# Side-chain replacements in a minibinder for biotin carboxyl carrier protein

The target is the bacterial biotin carboxyl carrier protein of acetyl-CoA carboxylase.

Target sequence: MEINVIKKIIALLEESNLKKIHLRDGDFEISLEKDHLEHKEEHVRRSPPRPKEKEHERHLVEDEKDCIISPMVGTFYVSSAPDQPPFVKVGDTVNENTVVCVIEAMKVMNEIKAGKKGVIKEVLLENAQAVEFETKLFVIE

Starting binder: KSLWARRLIRRLHDEMERRPDEYRASEKMRKEIVELYMTGAAIIKRMPSEKEALEALRMFLRIADEMLAEDQ

Folding the sequences together gives this model.
């Protein structure tokens, strides 16, 4: 863990007009809050949190194709180098930590993990194709 | 909301992409800047307004400049 980065984020929160930042990225979660007020607040629960439990839990997902998406802008590559085999192919089983591609950004080759379990059903892009934030990369089931 | 968020996330990328070269950043620092970008993009996407997202953008760029300056 990089405590210096966390301290800088806290300092920025204190300097800004932002009241609260909540970030969840995989297994990592940070919640930062300016709180010198004594009143009970429901800021974390969103403005008037109609209880979400009225909706059905998570069974709404069965009809949508699940995809692995790009976390960044860059260039999509299926392998670590031009003469290397792809990281994954259709039919491969992956878990949260399985590297599925590389996205080159800022002159850094960034290995992209699946972030979830499943089987690769389709590769949606071609090697060396440009991608944007949240571009769909793979269909996974 | 998604239109301005996408635009600002792209602007964050464009601004952060040129900085490591300008500072002649080490490979280690470049990886740290990529991590900062990914954090910033996730935060900007979740901002409740374009104004707040723009303030977040400026803060992440300031962090990037501080990190790069310390690497020198």
């Amino acid at each position: 863990m990089e405590i210096n980065v966390i301290k800088k984020i806290i300092a920025l929160l204190e300097e800004s007009n932002l009241k609260k930042i909540h970030l969840r990225d995989g297994d990592f979660e940070i919640s930062l809050e300016k709180d010198h007020l004594e009143h009970k607040e429901e800021h974390v629960r969103r403005s008037p949190p109609r209880p979400k439990e009225k909706e059905h839990e998570r069974h709404l997902v069965e009809d949508e194709k699940d995809c692995i998406i790009s976390p960044m802008v860059g260039t999509f590559y299926v392998s670590s180098a031009p003469d290397q085999p792809p990281f994954v192919k259709v039919g491969d089983t992956v878990n949260e930590n399985t590297v599925v591609c590389v996205i080159e950004a800022m002159k850094v080759m960034n290995e992209i993990k699946a972030g979830k379990k499943g089987v690769i059903k389709e590769v949606l892009l071609e090697n060396a194709q440009a991608v944007e934030f949240e571009t769909k990369l793979f269909v996974i089931e | 909301k998604s239109l301005w968020a996408r635009r600002l996330i792209r602007r964050l990328h464009d601004e952060m992409e040129r900085r490591p070269d300008e500072y002649r950043a080490s490979e280690k620092m470049r990886k740290e800047i990529v991590e900062l970008y990914m954090t910033g993009a996730a935060i900007i996407k979740r901002m409740p307004s374009e104004k707040e997202a723009l303030e977040a953008l400026r803060m992440f760029l300031r962090i990037a400049d501080e990190m790069l300056a310390e690497d020198q």

Nothing here was measured experimentally; all structures and binding effects are computational predictions.

1. D21E lengthens an acidic side chain in the binder's first helix, where D21 rests against target K107 and forms a salt bridge with it. The replacement is predicted to be neutral, so the starting design remains the incumbent, the best design so far. E21 keeps the salt bridge but not the packing, while binder I63 and M67 pick up target K8 and V5, respectively. Either acid seems able to pair with the lysine.

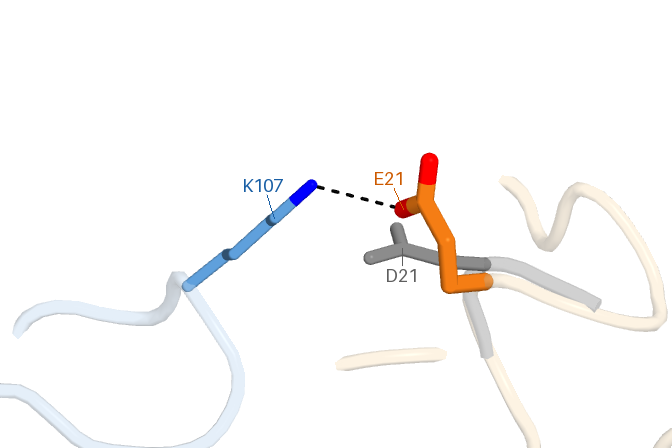
D21E beside target K107, with the old side chain in gray, the new one in orange and the target in blue. Dashes in these pictures mark polar contacts in a single prediction; the text follows the consensus of the predictions, so the two can differ.

2. H13R replaces a first-helix histidine that lies against target V73. The variant is predicted to bind worse and is set aside. It has no reliable placement on the target, but a long, charged arginine may be a poor match for this nonpolar spot.

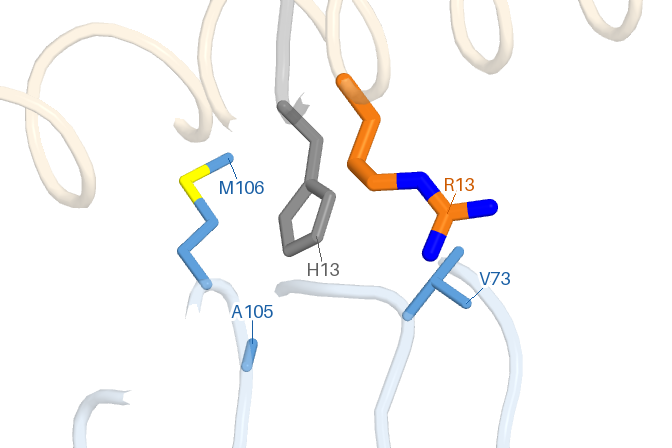
H13R with target V73, A105 and M106.

3. In the third helix, I63R puts a charge where isoleucine meets target L12. Predicted affinity is about the same, and the incumbent stays. The binder shifts, leaving R63 just grazing target H22 and D25; that movement may be how it accommodates the charge.

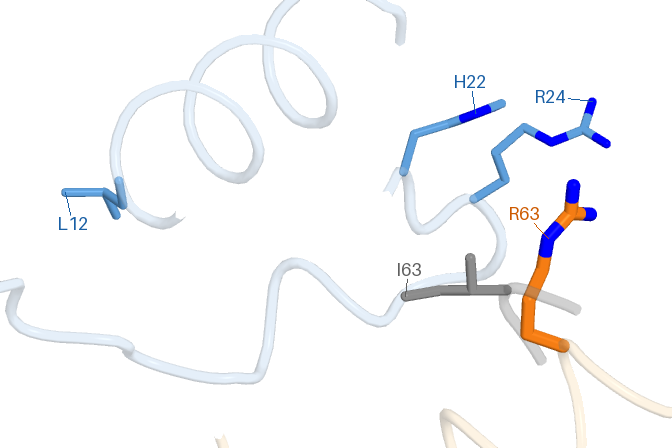
I63R with target L12, H22 and R24.

4. V34Q changes a second-helix valine nestled among target M106, V108 and N110. The modelled interaction gets weaker, so valine stays. No dependable bound arrangement emerges, and the likely explanation is that glutamine is too long and polar for this niche.

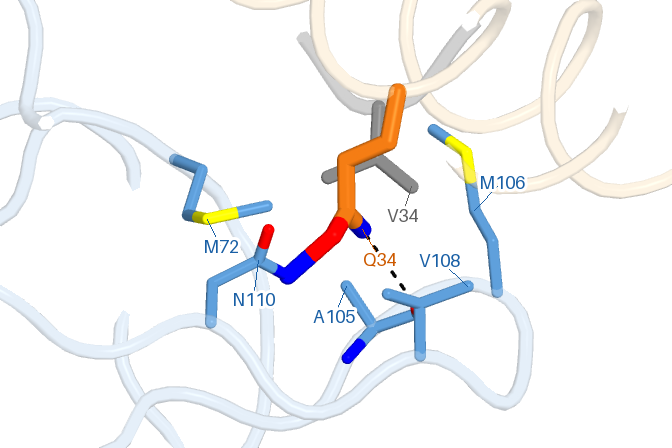
V34Q among target M72, A105, M106, V108 and N110.

5. R10K exchanges one positive residue for another in the first helix, where R10 forms a salt bridge with target E132. The predicted effect is negligible, and the replacement is dropped. The binder repositions and K10 has no lasting partner, suggesting that the bridge is dispensable.

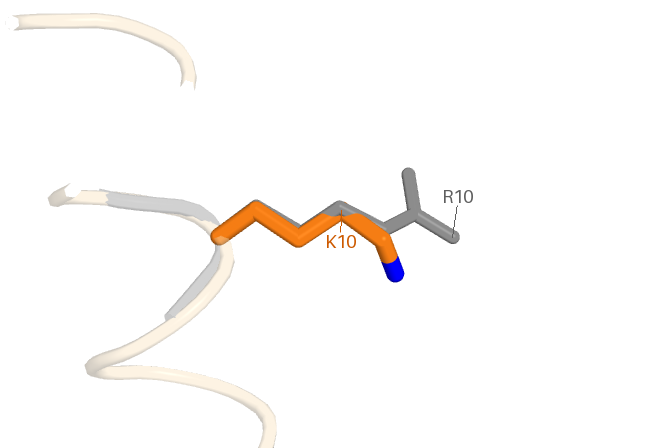
R10K, with the old binder overlaid on the new pose and no target residue near enough to draw.

6. E52F puts an aromatic ring in place of a third-helix glutamate that has no consistent target contact. Affinity is expected to stay about level, leaving the incumbent in place. Although the binder moves, F52 finds no steady partner either, so the ring probably has little to contribute.

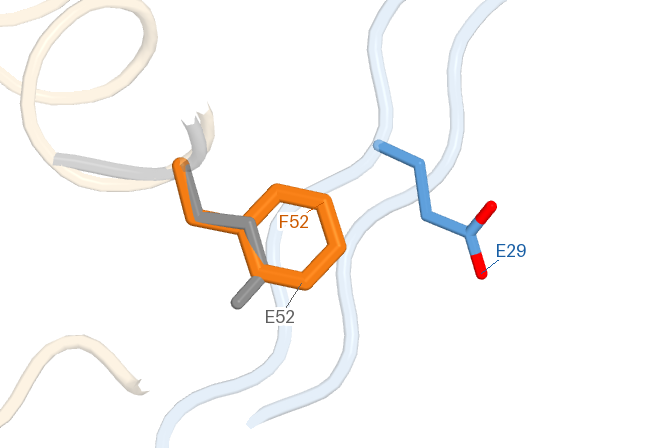
E52F near target E29, with the old binder overlaid on the new pose.

7. K31E reverses the charge of a second-helix lysine that only brushes target V108. It is predicted to be neutral and is not kept. E31 makes no stable contact in the shifted complex. Binder H13 gains a hydrogen bond to the backbone of target V73, and binder R24 meets target K107 despite their like charges, while binder D21 and V34 lose packing against target K107 and M106, respectively. These changes may cancel out.

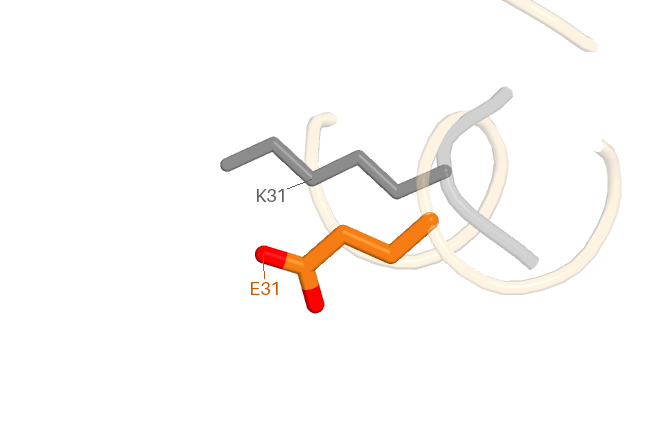
K31E, with the old binder superimposed on the new pose and no target residue within drawing range.

8. R10Q removes the charge that pairs binder R10 with target E132. The modelled interaction is about as strong as before, and arginine is retained. Q10 merely skims target V73 as the binder adjusts. Together with R10K, this suggests that little depends on that salt bridge.

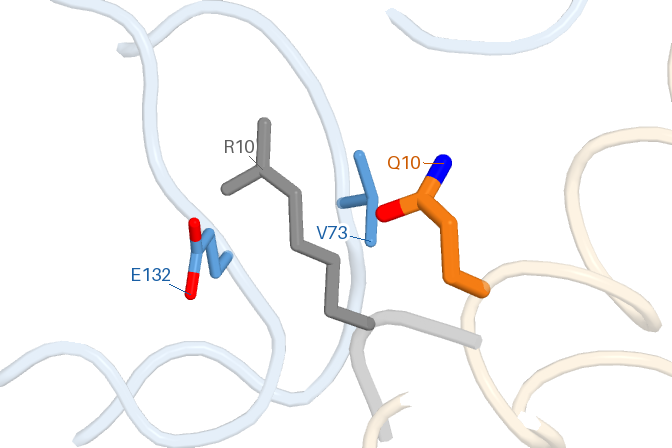
R10Q with target V73 and E132.

9. E52H tries histidine at the third-helix glutamate that lacks a regular partner. Predicted binding hardly changes, so the incumbent holds. The pose alters, but H52 stays unengaged, as phenylalanine did. The position appears tolerant of quite different chemistries.

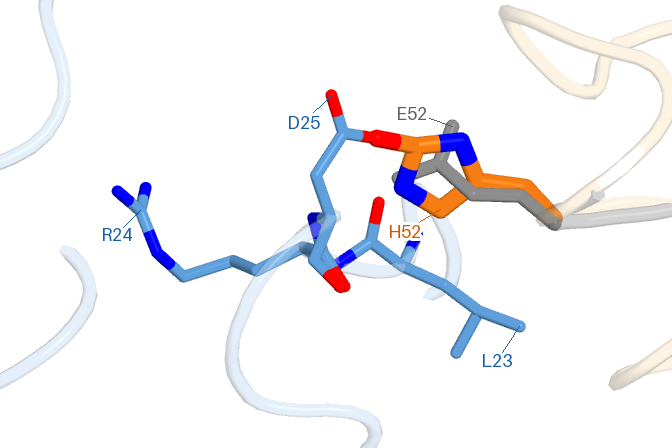
E52H with target L23, R24 and D25, the old binder overlaid on the new pose.

10. E32D shortens a second-helix acid with no persistent target contact. The predicted effect is neutral, and glutamate stays. D32 sits near the similarly charged target E2, but any repulsion is apparently too small to matter.

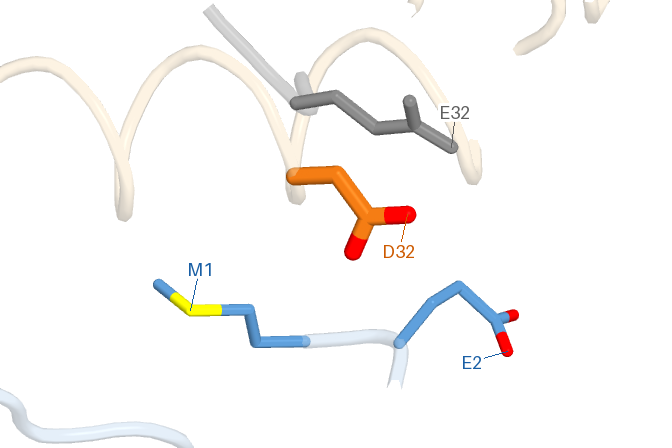
E32D beside target M1 and E2.

11. M59A trims a third-helix methionine that lightly touches target S16 and L18. The variant is predicted to bind about as well as the incumbent and is not adopted. The binder resettles with A59 against target L12, which may make up for the lost bulk.

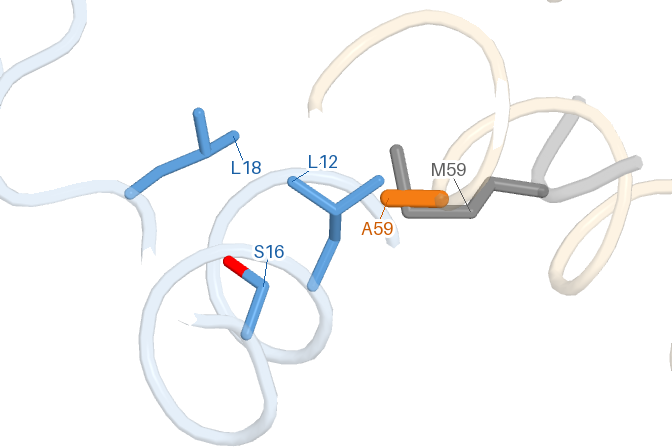
M59A with target L12, S16 and L18.

12. A41E introduces an acid where a second-helix alanine sits against target F133. The replacement is predicted to be strongly deleterious and is rejected. The variant cannot be placed with confidence. Alanine probably permits a close approach to the aromatic ring, leaving neither room nor a favorable environment for a carboxylate.

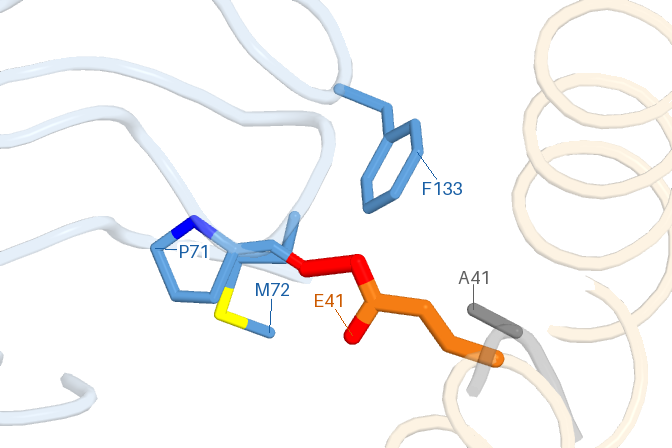
A41E with target P71, M72 and F133.

13. P20V replaces a first-helix proline that makes no sustained contact with the target. The predicted effect is positive, and this variant becomes the incumbent. In an adjusted pose, V20 and binder I33 both press against target M106, whose backbone accepts a hydrogen bond from binder R30. Binder D21 and V34 lose packing against target K107 and V108, respectively. Enclosing the methionine more fully probably outweighs those losses, and removing proline may also steady the helix.

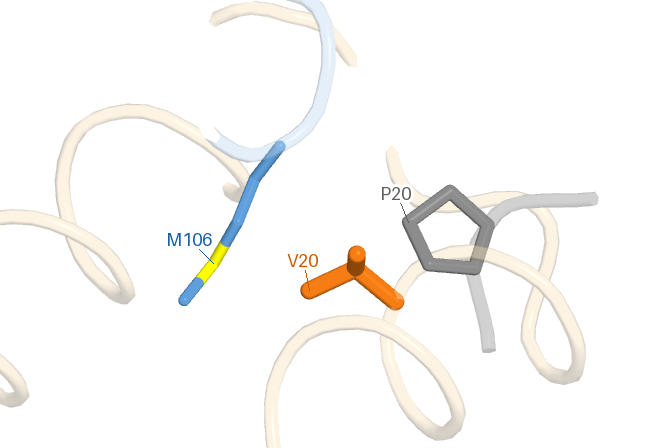
P20V beside target M106.

14. Y37R swaps out a second-helix tyrosine that lies against target M72 and M106. This is expected to reduce affinity sharply, so tyrosine stays. There is no trustworthy pose to inspect, but a broad aromatic face plausibly suits the methionines much better than a flexible, charged side chain.

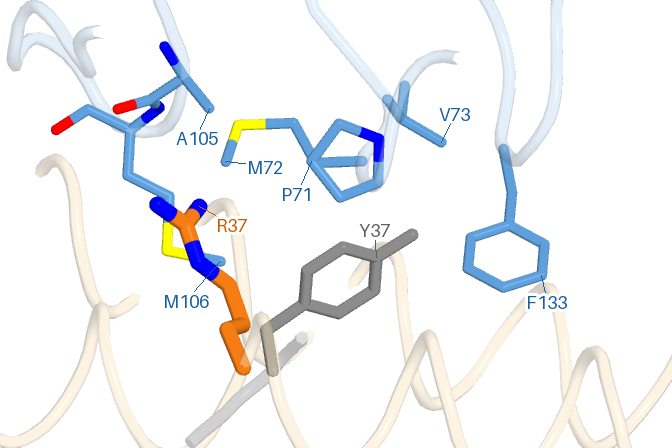
Y37R laid onto the earlier design's pose, with target P71, M72, V73, A105, M106 and F133.

15. K1S changes the binder's first residue, a loop lysine with no steady target partner. The modelled interaction gets stronger, and K1S joins P20V in the incumbent. S1 has no partner either, but the binder shifts so that its R46 lies against target L23 and R24 and hydrogen-bonds to the latter's backbone. Those contacts may help, though they do not explain how a remote serine produces the change.

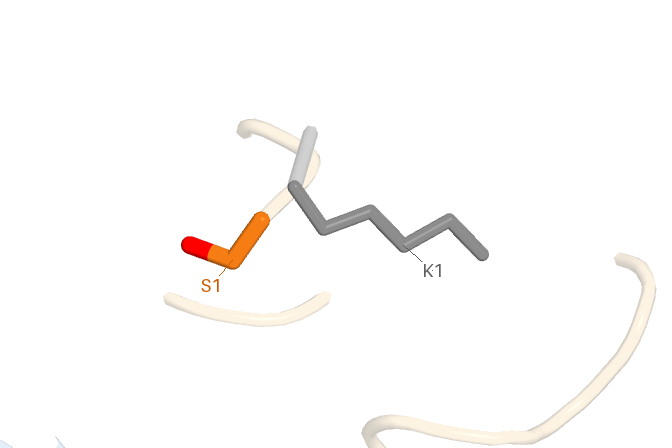
K1S, with the old binder overlaid on the new pose and no target residue close enough to show.

16. E17P places proline in the first helix, where glutamate leans on target M106. The variant is predicted to bind far worse and is discarded. P17 still touches that methionine, but the pose changes: binder D21 loses its salt bridge to target K107, and binder R46 loses its packing with target L23 and its hydrogen bond to target R24. Proline lacks a backbone amide hydrogen and probably distorts the helix.

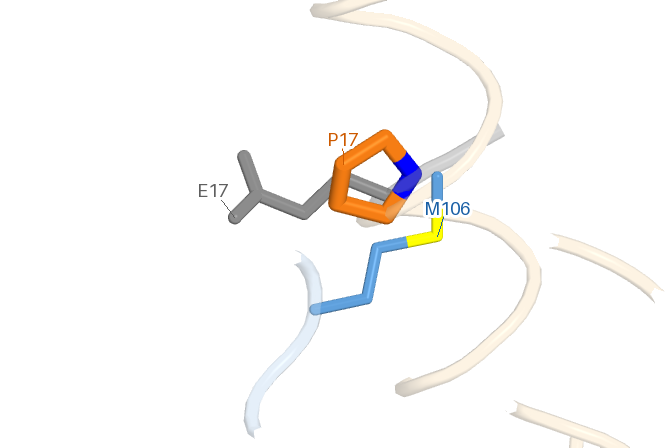
E17P beside target M106, with the old binder superimposed on the new pose.

17. I9Y puts tyrosine in place of a first-helix isoleucine that contacts target F133. The replacement is expected to enhance affinity and is carried forward. Y9 meets the same phenylalanine, perhaps fitting it better with an aromatic surface. The predicted gain comes even though binder Y37 loses target M106, and binder R46 gives up target L23 and its backbone hydrogen bond while sitting near the like charge of target R24.

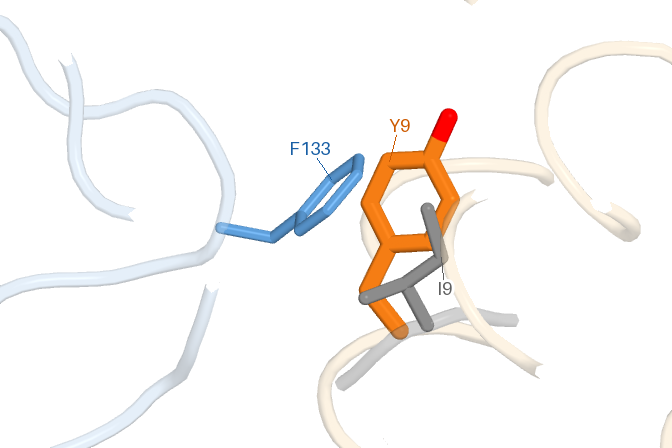
I9Y beside target F133.

The best design of the series combines P20V, K1S and I9Y, and is predicted to bind far better than the start, with a confidently modelled interface.

Final binder: SSLWARRLYRRLHDEMERRVDEYRASEKMRKEIVELYMTGAAIIKRMPSEKEALEALRMFLRIADEMLAEDQ

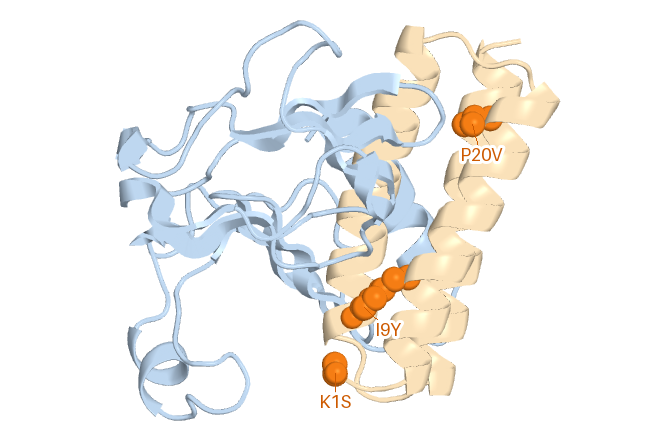
The final complex, with the target in pale blue, the binder in pale orange and the side chains that differ from the start as orange spheres.

The predictions favor a binder that covers the target's nonpolar residues around M106, M72, V73 and F133. Target M106 is surrounded by binder H13, M16, E17, V20, I33 and V34, with binder R30 hydrogen-bonding to its backbone. Compact hydrophobic side chains suit binder positions 20 and 34, and histidine is preferred to arginine at 13. Tyrosine is favored at binder position 37, against target M72. Target F133 is best served by an aromatic residue at binder position 9 and a small, uncharged one at 41.

Salt bridges link binder R6 and R10 to target E132, binder K45 to target E134, and binder E70 to target K8. Of these, only the R10 bridge is probed, and it appears expendable. The binder's third helix covers target I9, L12 and L18, yet the replacements tried at binder positions 52, 59 and 63 leave predicted affinity about level, as do those at 21, 31 and 32.

What the predictions disfavor is a long polar or charged side chain at binder position 13 or 34 and, most strongly, a charge at 37 or 41 or a proline at 17.